# Mutating a minibinder against DksA

The target was the RNA polymerase-binding protein DksA from Desulfonatronum.

Target sequence: MTHEQLDSFRRSLEELLAETTANVDRINSAIRDVVPSCADDNDRATLEAERRMLLLQADRERRLKREILLAFHRMDLGDYGSCESCGEAIDMRRLDVHPAARMCVQCMREIERGMEVDWARAGASYGRVWG

Starting binder: SQRALEATARHIMVRAGDLIIDVMGSEPLTPEDAREVREARTEVVDVFRRAERAGASDELLDKLAIVIEKLRELLQ

Co-folded model of the target and the binder:
Amino acid sequence: MTHEQLDSFRRSLEELLAETTANVDRINSAIRDVVPSCADDNDRATLEAERRMLLLQADRERRLKREILLAFHRMDLGDYGSCESCGEAIDMRRLDVHPAARMCVQCMREIERGMEVDWARAGASYGRVWG
Amino acid sequence: SQRALEATARHIMVRAGDLIIDVMGSEPLTPEDAREVREARTEVVDVFRRAERAGASDELLDKLAIVIEKLRELLQ
Repeated sequence: MTHEQLDSFRRSLEELLAETTANVDRINSAIRDVVPSCADDNDRATLEAERRMLLLQADRERRLKREILLAFHRMDLGDYGSCESCGEAIDMRRLDVHPAARMCVQCMREIERGMEVDWARAGASYGRVWG
Repeated sequence: SQRALEATARHIMVRAGDLIIDVMGSEPLTPEDAREVREARTEVVDVFRRAERAGASDELLDKLAIVIEKLRELLQ
């Protein structure tokens, strides 16, 4: 990877970080604006559904932000573009679309397959996954 | 264990937080302080990856990410 290519990816990540940070702030503000009111039970149920959707959106944005921050660290160490699972180079076309990608397509497929298996096992012993 | 790893992550976050406080307001950082900040970020990222593999909650991972972001901001 040339210095010019690395600089281009760094700029893309900086823009994406700014965008994700602004999105998290906007969504958090919107969540605060969905306040309990003296509205009837139907309005309350609608507000709770809206709040839940905003929380899910915020979670997605925060997860993307984590990936961006890890990508900056990889750049600073000089190992940006290496798959964290297998160590092979990540295809430049994948990085063009997903500059915060941590894994090559092959390793991502293996993880997705493993998640499908884990869901099947979790379904058999279903409970609160995190506690 | 996941409990032990969570305790390690909290300890590392406290140490990184103390460093952030110690160097905050002294920007641009001295080369020595910048080196310490880079080392702290590496330590926080390493525990982030371990916690992630162990299935840590989004709450813990988000707290670690906040510390990583603050350490990066100090280096700019």

All structures and outcomes here were computed, not measured.

## Candidate 1

With R41Y, R49F, E52D and S57T, predicted binding seemed far weaker than for the starting design, the first template. The binder's Arg41, Arg49 and Glu52 had formed salt bridges with target Asp76, Glu84 and Arg102, respectively. Removing two of those charges and shortening the third side chain may explain why no reliable pose emerged.

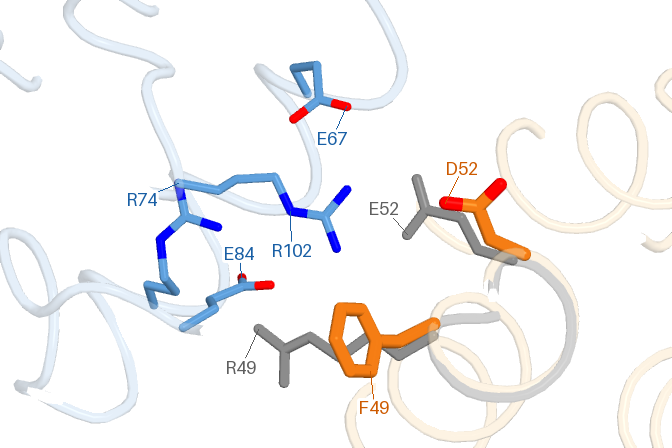
R49F and E52D on the template's pose near target Glu67, Arg74, Glu84 and Arg102, with old side chains gray, new ones orange and target residues blue. In every panel, a dashed line is a polar contact in that particular model; some don't hold up in repeat predictions, and the text doesn't count them.

## Candidate 2

For predicted binding, M24D, G25Q, F48Y and A56G together were inconsequential, so the template stayed. Binder Tyr48 kept phenylalanine's packing against target Arg66 and Leu70 and added a hydrogen bond to Arg66. Binder Ala65 also gained contact with that arginine, while Asp58 lost a backbone hydrogen bond to it, perhaps evening things out. The three loop positions made no lasting target contact.

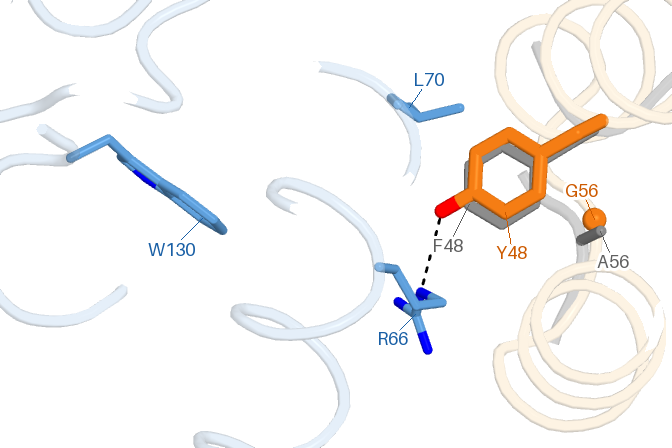
F48Y and A56G with target Arg66, Leu70 and Trp130.

## Candidate 3

I'd call M13E, M24E, R41E and T42D a losing set for predicted binding. Binder Asp42 gained a hydrogen bond to target His73, but Glu41 put a negative charge beside target Asp76, formerly Arg41's partner. That repulsion plausibly outweighed the gain, even though binder Arg72 now paired with Asp76.

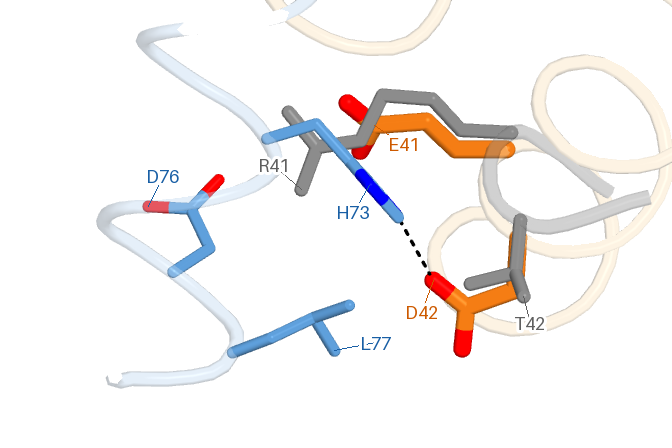
R41E and T42D with target His73, Asp76 and Leu77.

## Candidate 4

The V45Y, L61E, I68V and R72F variant seemed to bind far less strongly in the prediction, and its placement was uncertain. Binder Val45 had rested against target Leu70 and His73, and Leu61 against target Arg66. A bulky ring and a carboxylate may have disrupted this packing.

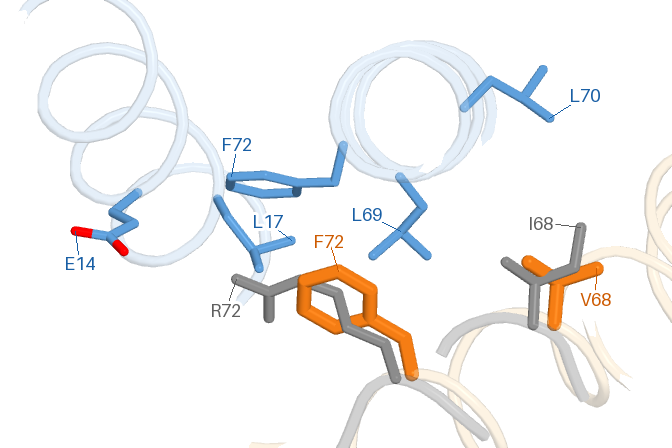
R72F and I68V with target Leu17, Leu69, Leu70 and Phe72.

## Candidate 5

For modelled binding, T42E with S57V was very harmful, leaving no dependable pose. Binder Thr42 had only grazed target His73, and Ser57 sat in a loop without a steady partner, so the contacts did not explain the loss.

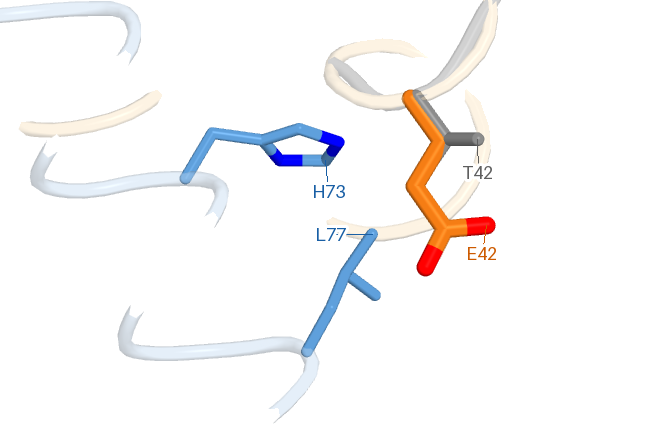
T42E on the template's pose near target His73 and Leu77.

## Candidate 6

I'd call E52R with L61Y a heavy loser for predicted binding. Binder Glu52 had paired with target Arg102 despite lying near target Glu67, and Leu61 had leaned on target Arg66. The binder now sat differently, with neither new residue engaged. Charge reversal beside Arg102 was one possible cause.

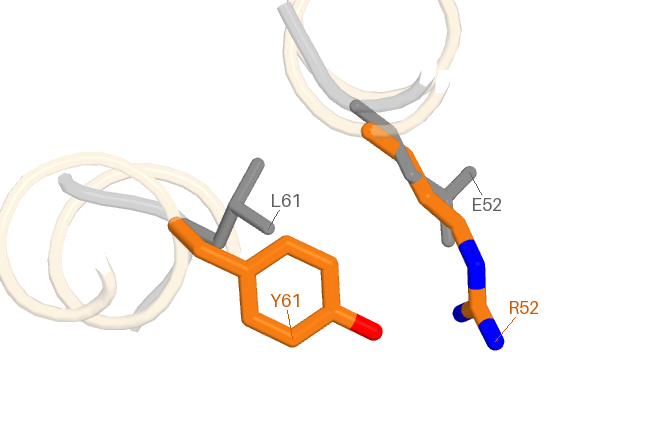
E52R and L61Y, with the template overlaid on the candidate's pose.

## Candidate 7

With R41K and L61W, computed binding seemed far weaker, and no convincing complex formed. Lysine kept the charge facing target Asp76 but lacked arginine's reach, while tryptophan may have been too large beside target Arg66. Either could have been responsible.

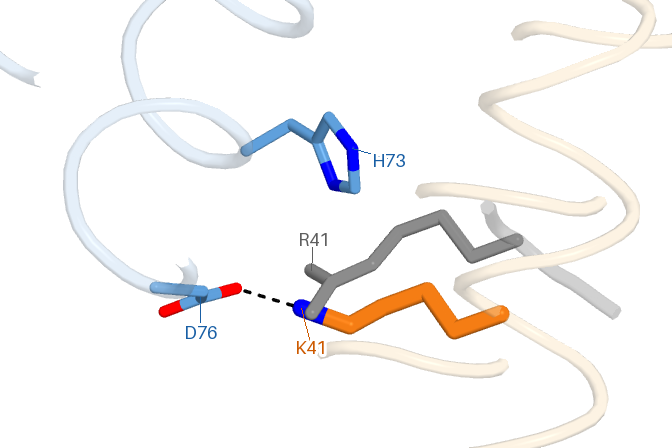
R41K with target His73 and Asp76.

## Candidate 8

For predicted binding, F48Y, R49Y, A54L and R72Y were beneficial together, and this became the template. On binder helix 2, Arg49 had paired with target Glu84 but sat near target Arg74 and Arg102. Tyr49 hydrogen-bonded to Glu84 and packed against it and target Leu70, plausibly keeping a polar anchor while relieving repulsion.

Binder Tyr48 again hydrogen-bonded to target Arg66, Tyr72 took over the packing against target Phe72, and Leu54 made no steady contact. F48Y had appeared in a neutral candidate, which pointed toward the other mutations, though none was isolated.

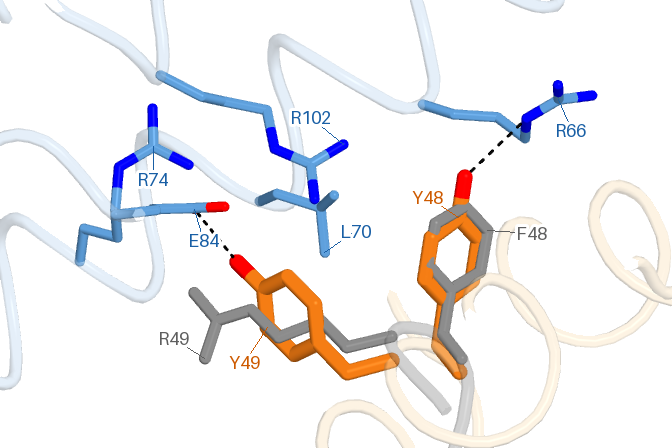
R49Y and F48Y with target Arg66, Leu70, Arg74, Glu84 and Arg102.

## Candidate 9

I'd call V45D, D58L, D62N and A65L a big loser for predicted binding against the new template. On binder helix 3, Asp58 had formed salt bridges with target Arg63 and Arg66, and Asp62 with target Arg62 and Arg66. Neutralizing both acids while placing a charge near target Leu70 probably contributed to the lack of a credible pose.

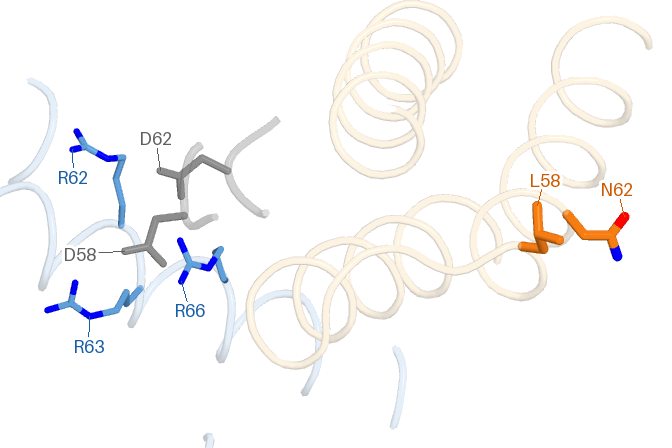
D58L and D62N on the template's pose near target Arg62, Arg63 and Arg66.

## Candidate 10

The Y49W, E52W, D62Y and E69Y variant seemed a far weaker binder in the model and could not be placed reliably. Aromatic rings replaced three acids that had paired with target Arg102, Arg62, Arg66 and Lys65, and binder position 49 lost its hydroxyl. Extra bulk apparently could not substitute for matched charges.

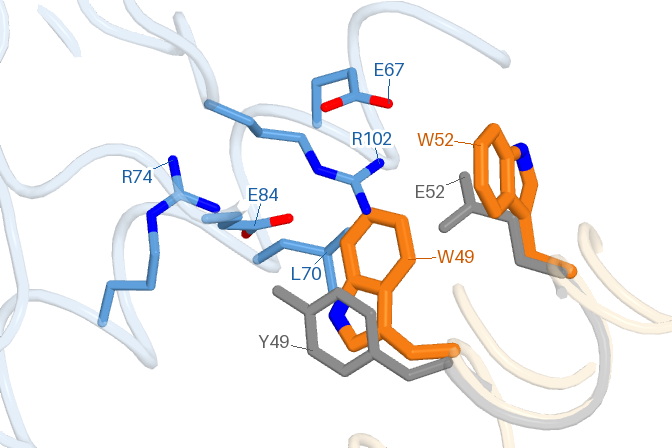
Y49W and E52W on the template's pose near target Glu67, Leu70, Glu84 and Arg102.

## Candidate 11

For computed binding, R41A with D62R was harmful. Binder Ala41 lost the salt bridge to target Asp76, and the pose changed, with binder Arg62 hydrogen-bonding to the backbone of target Leu77. The target arginines that had held the original aspartate likely repelled its replacement.

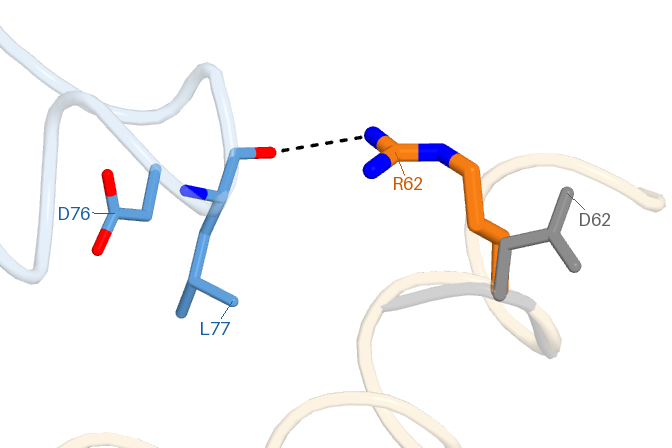
D62R near target Asp76 and Leu77, with the template overlaid on the candidate's pose.

## Candidate 12

I'd call T42Y, Y48W, E69L and Y72V a severe loss for predicted binding. With no trustworthy pose, only the old contacts offered clues. The binder gave up the hydroxyl bonded to target Arg66, the acid paired with target Lys65 and the ring lying against target Phe72.

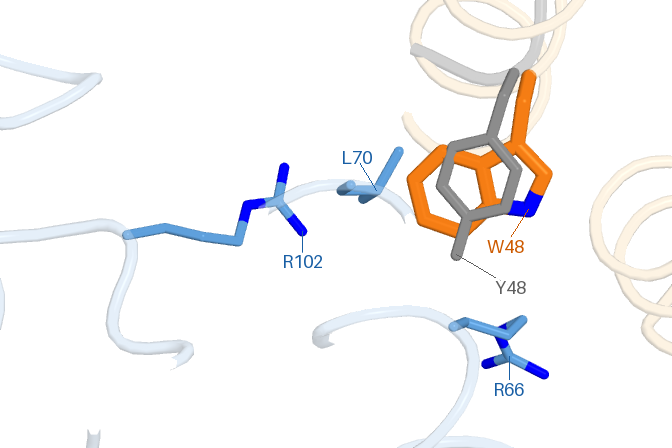
Y48W on the template's pose near target Arg66, Leu70 and Arg102.

## Candidate 13

With T42K, E52M, R53E and Y72R, modelled binding seemed much weaker. The binder shifted, and none of the new residues held a steady contact. Arginine at binder position 72 had been tolerated in the starting design, so I suspected the other changes, especially losing Glu52's salt bridge to target Arg102.

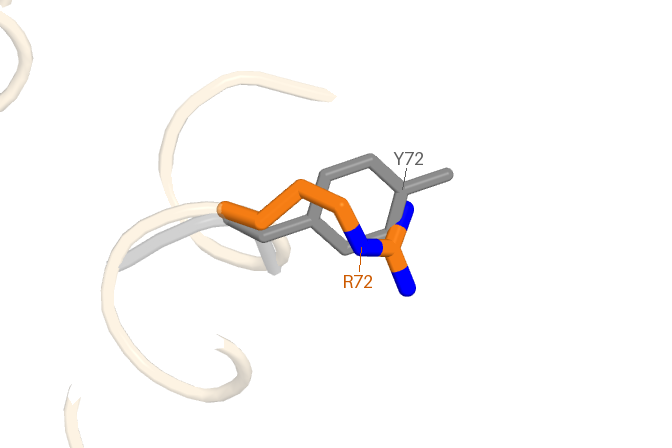
Y72R, with the template overlaid on the candidate's pose.

## Candidate 14

For predicted binding, T42D with I66A was beneficial, and both were carried into the template. Where binder Thr42 had merely brushed target His73, Asp42 hydrogen-bonded to it. Binder Arg41 also settled against His73, although Val45 lost its contact with target Leu70.

The same hydrogen bond had appeared in candidate 3, but this time Arg41's salt bridge survived, which may explain the difference. Binder position 66 had no steady target contact before or after, yet an indirect contribution remained possible.

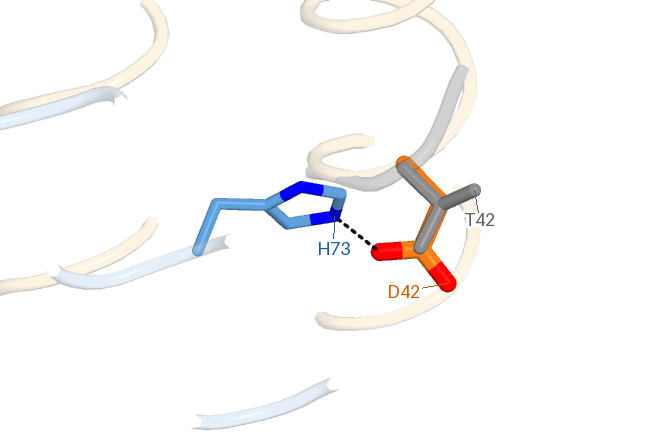
T42D with target His73.

## Candidate 15

I'd call D58F with D62E a major loser for predicted binding, with no well-defined pose. Both binder aspartates had engaged the target's cluster of Arg62, Arg63 and Arg66. Phenylalanine removed one charge, and the longer glutamate may have misplaced the other.

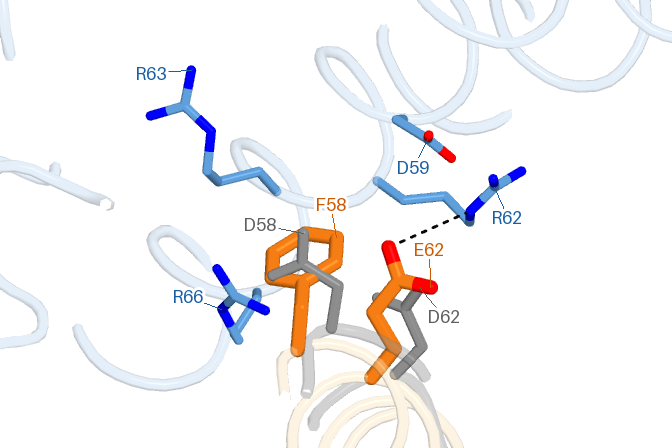
D62E and D58F with target Asp59, Arg62, Arg63 and Arg66.

## Candidate 16

The D42E, A65P, I68S and E69K variant seemed far weaker in predicted binding, and its position was unresolved. Proline could have distorted binder helix 3 where Ala65 had met target Arg66, while Lys69 reversed the charge facing target Lys65. Lengthening binder Asp42 may also have disturbed its bond to target His73.

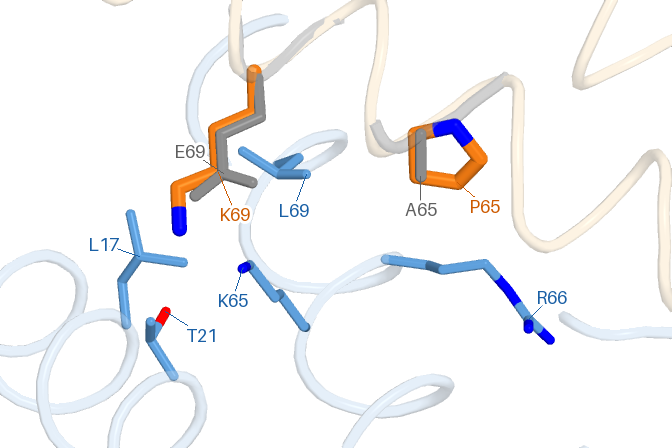
A65P and E69K on the template's pose near target Lys65, Arg66 and Leu69.

## Candidate 17

For modelled binding, Y48R, D58E, I68V and E69M were very harmful together, and no reliable arrangement emerged. In the template's pose, binder Arg48 would have faced a like charge in target Arg66, and Met69 could not have kept the salt bridge to target Lys65.

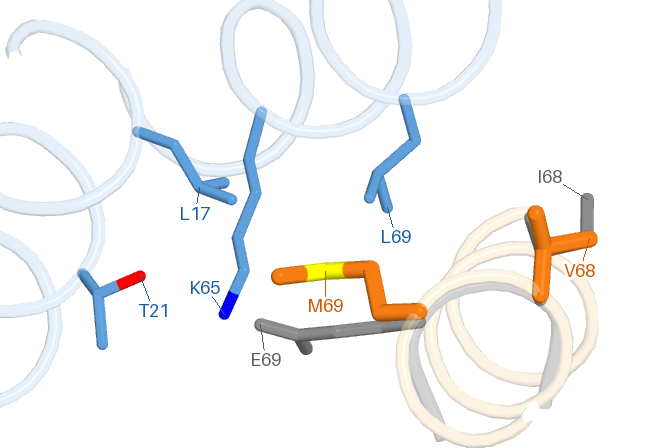
E69M and I68V on the template's pose near target Leu17, Thr21, Lys65 and Leu69.

## Candidate 18

I'd call Y49N with E73A a large loss for predicted binding. Binder Asn49 scarcely reached target Leu70 and lost tyrosine's packing and hydrogen bond with target Glu84. Binder position 73 had no steady contact either way, so the missing tyrosine was the likelier cause.

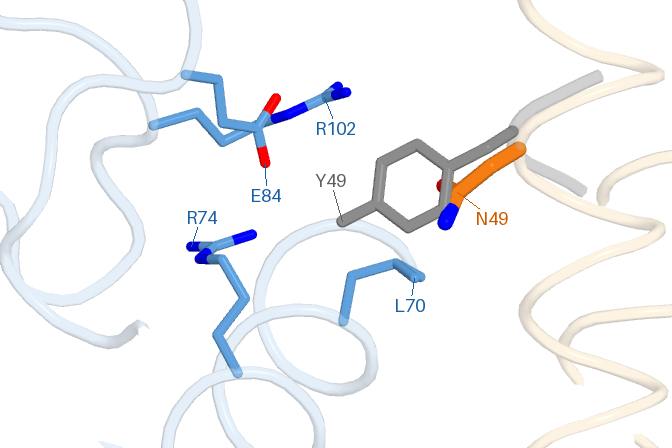
Y49N with target Leu70, Arg74, Glu84 and Arg102.

## What the predictions favored

The best design was candidate 14, carrying T42D, F48Y, R49Y, A54L, I66A and R72Y relative to the start.

Final sequence: SQRALEATARHIMVRAGDLIIDVMGSEPLTPEDAREVREARDEVVDVYYRAERLGASDELLDKLAAVIEKLYELLQ

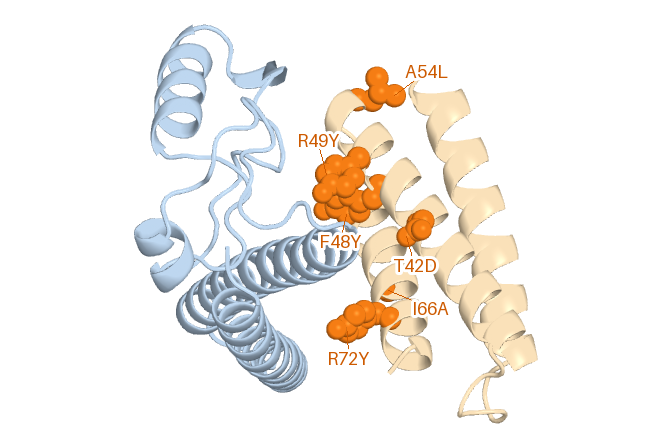
The final complex, with the target pale blue, the binder pale orange and side chains that differ from the start as orange spheres.

Binder helices 2 and 3 carried the interface. On helix 2, the predictions favored tyrosines at 48 and 49, whose rings covered target Leu70 while they hydrogen-bonded to target Arg66 and Glu84. Around them, binder Arg41 paired with target Asp76, the short Asp42 and compact Val45 met target His73, and Glu52 paired with target Arg102.

On helix 3, they favored aspartates at 58 and 62 facing the target's arginine cluster, and glutamate at 69 facing target Lys65. The binder's aliphatic Leu61 and Ala65 lay against target Arg66, while Tyr72 packed against target Phe72 and, in the final model, hydrogen-bonded to target Arg10.

Since every candidate combined mutations, these preferences for individual positions remained inferences. The predictions disfavored combinations that neutralized or reversed the binder's interface acids or Arg41, introduced tryptophan at the interface, shrank Tyr49, or put proline into helix 3.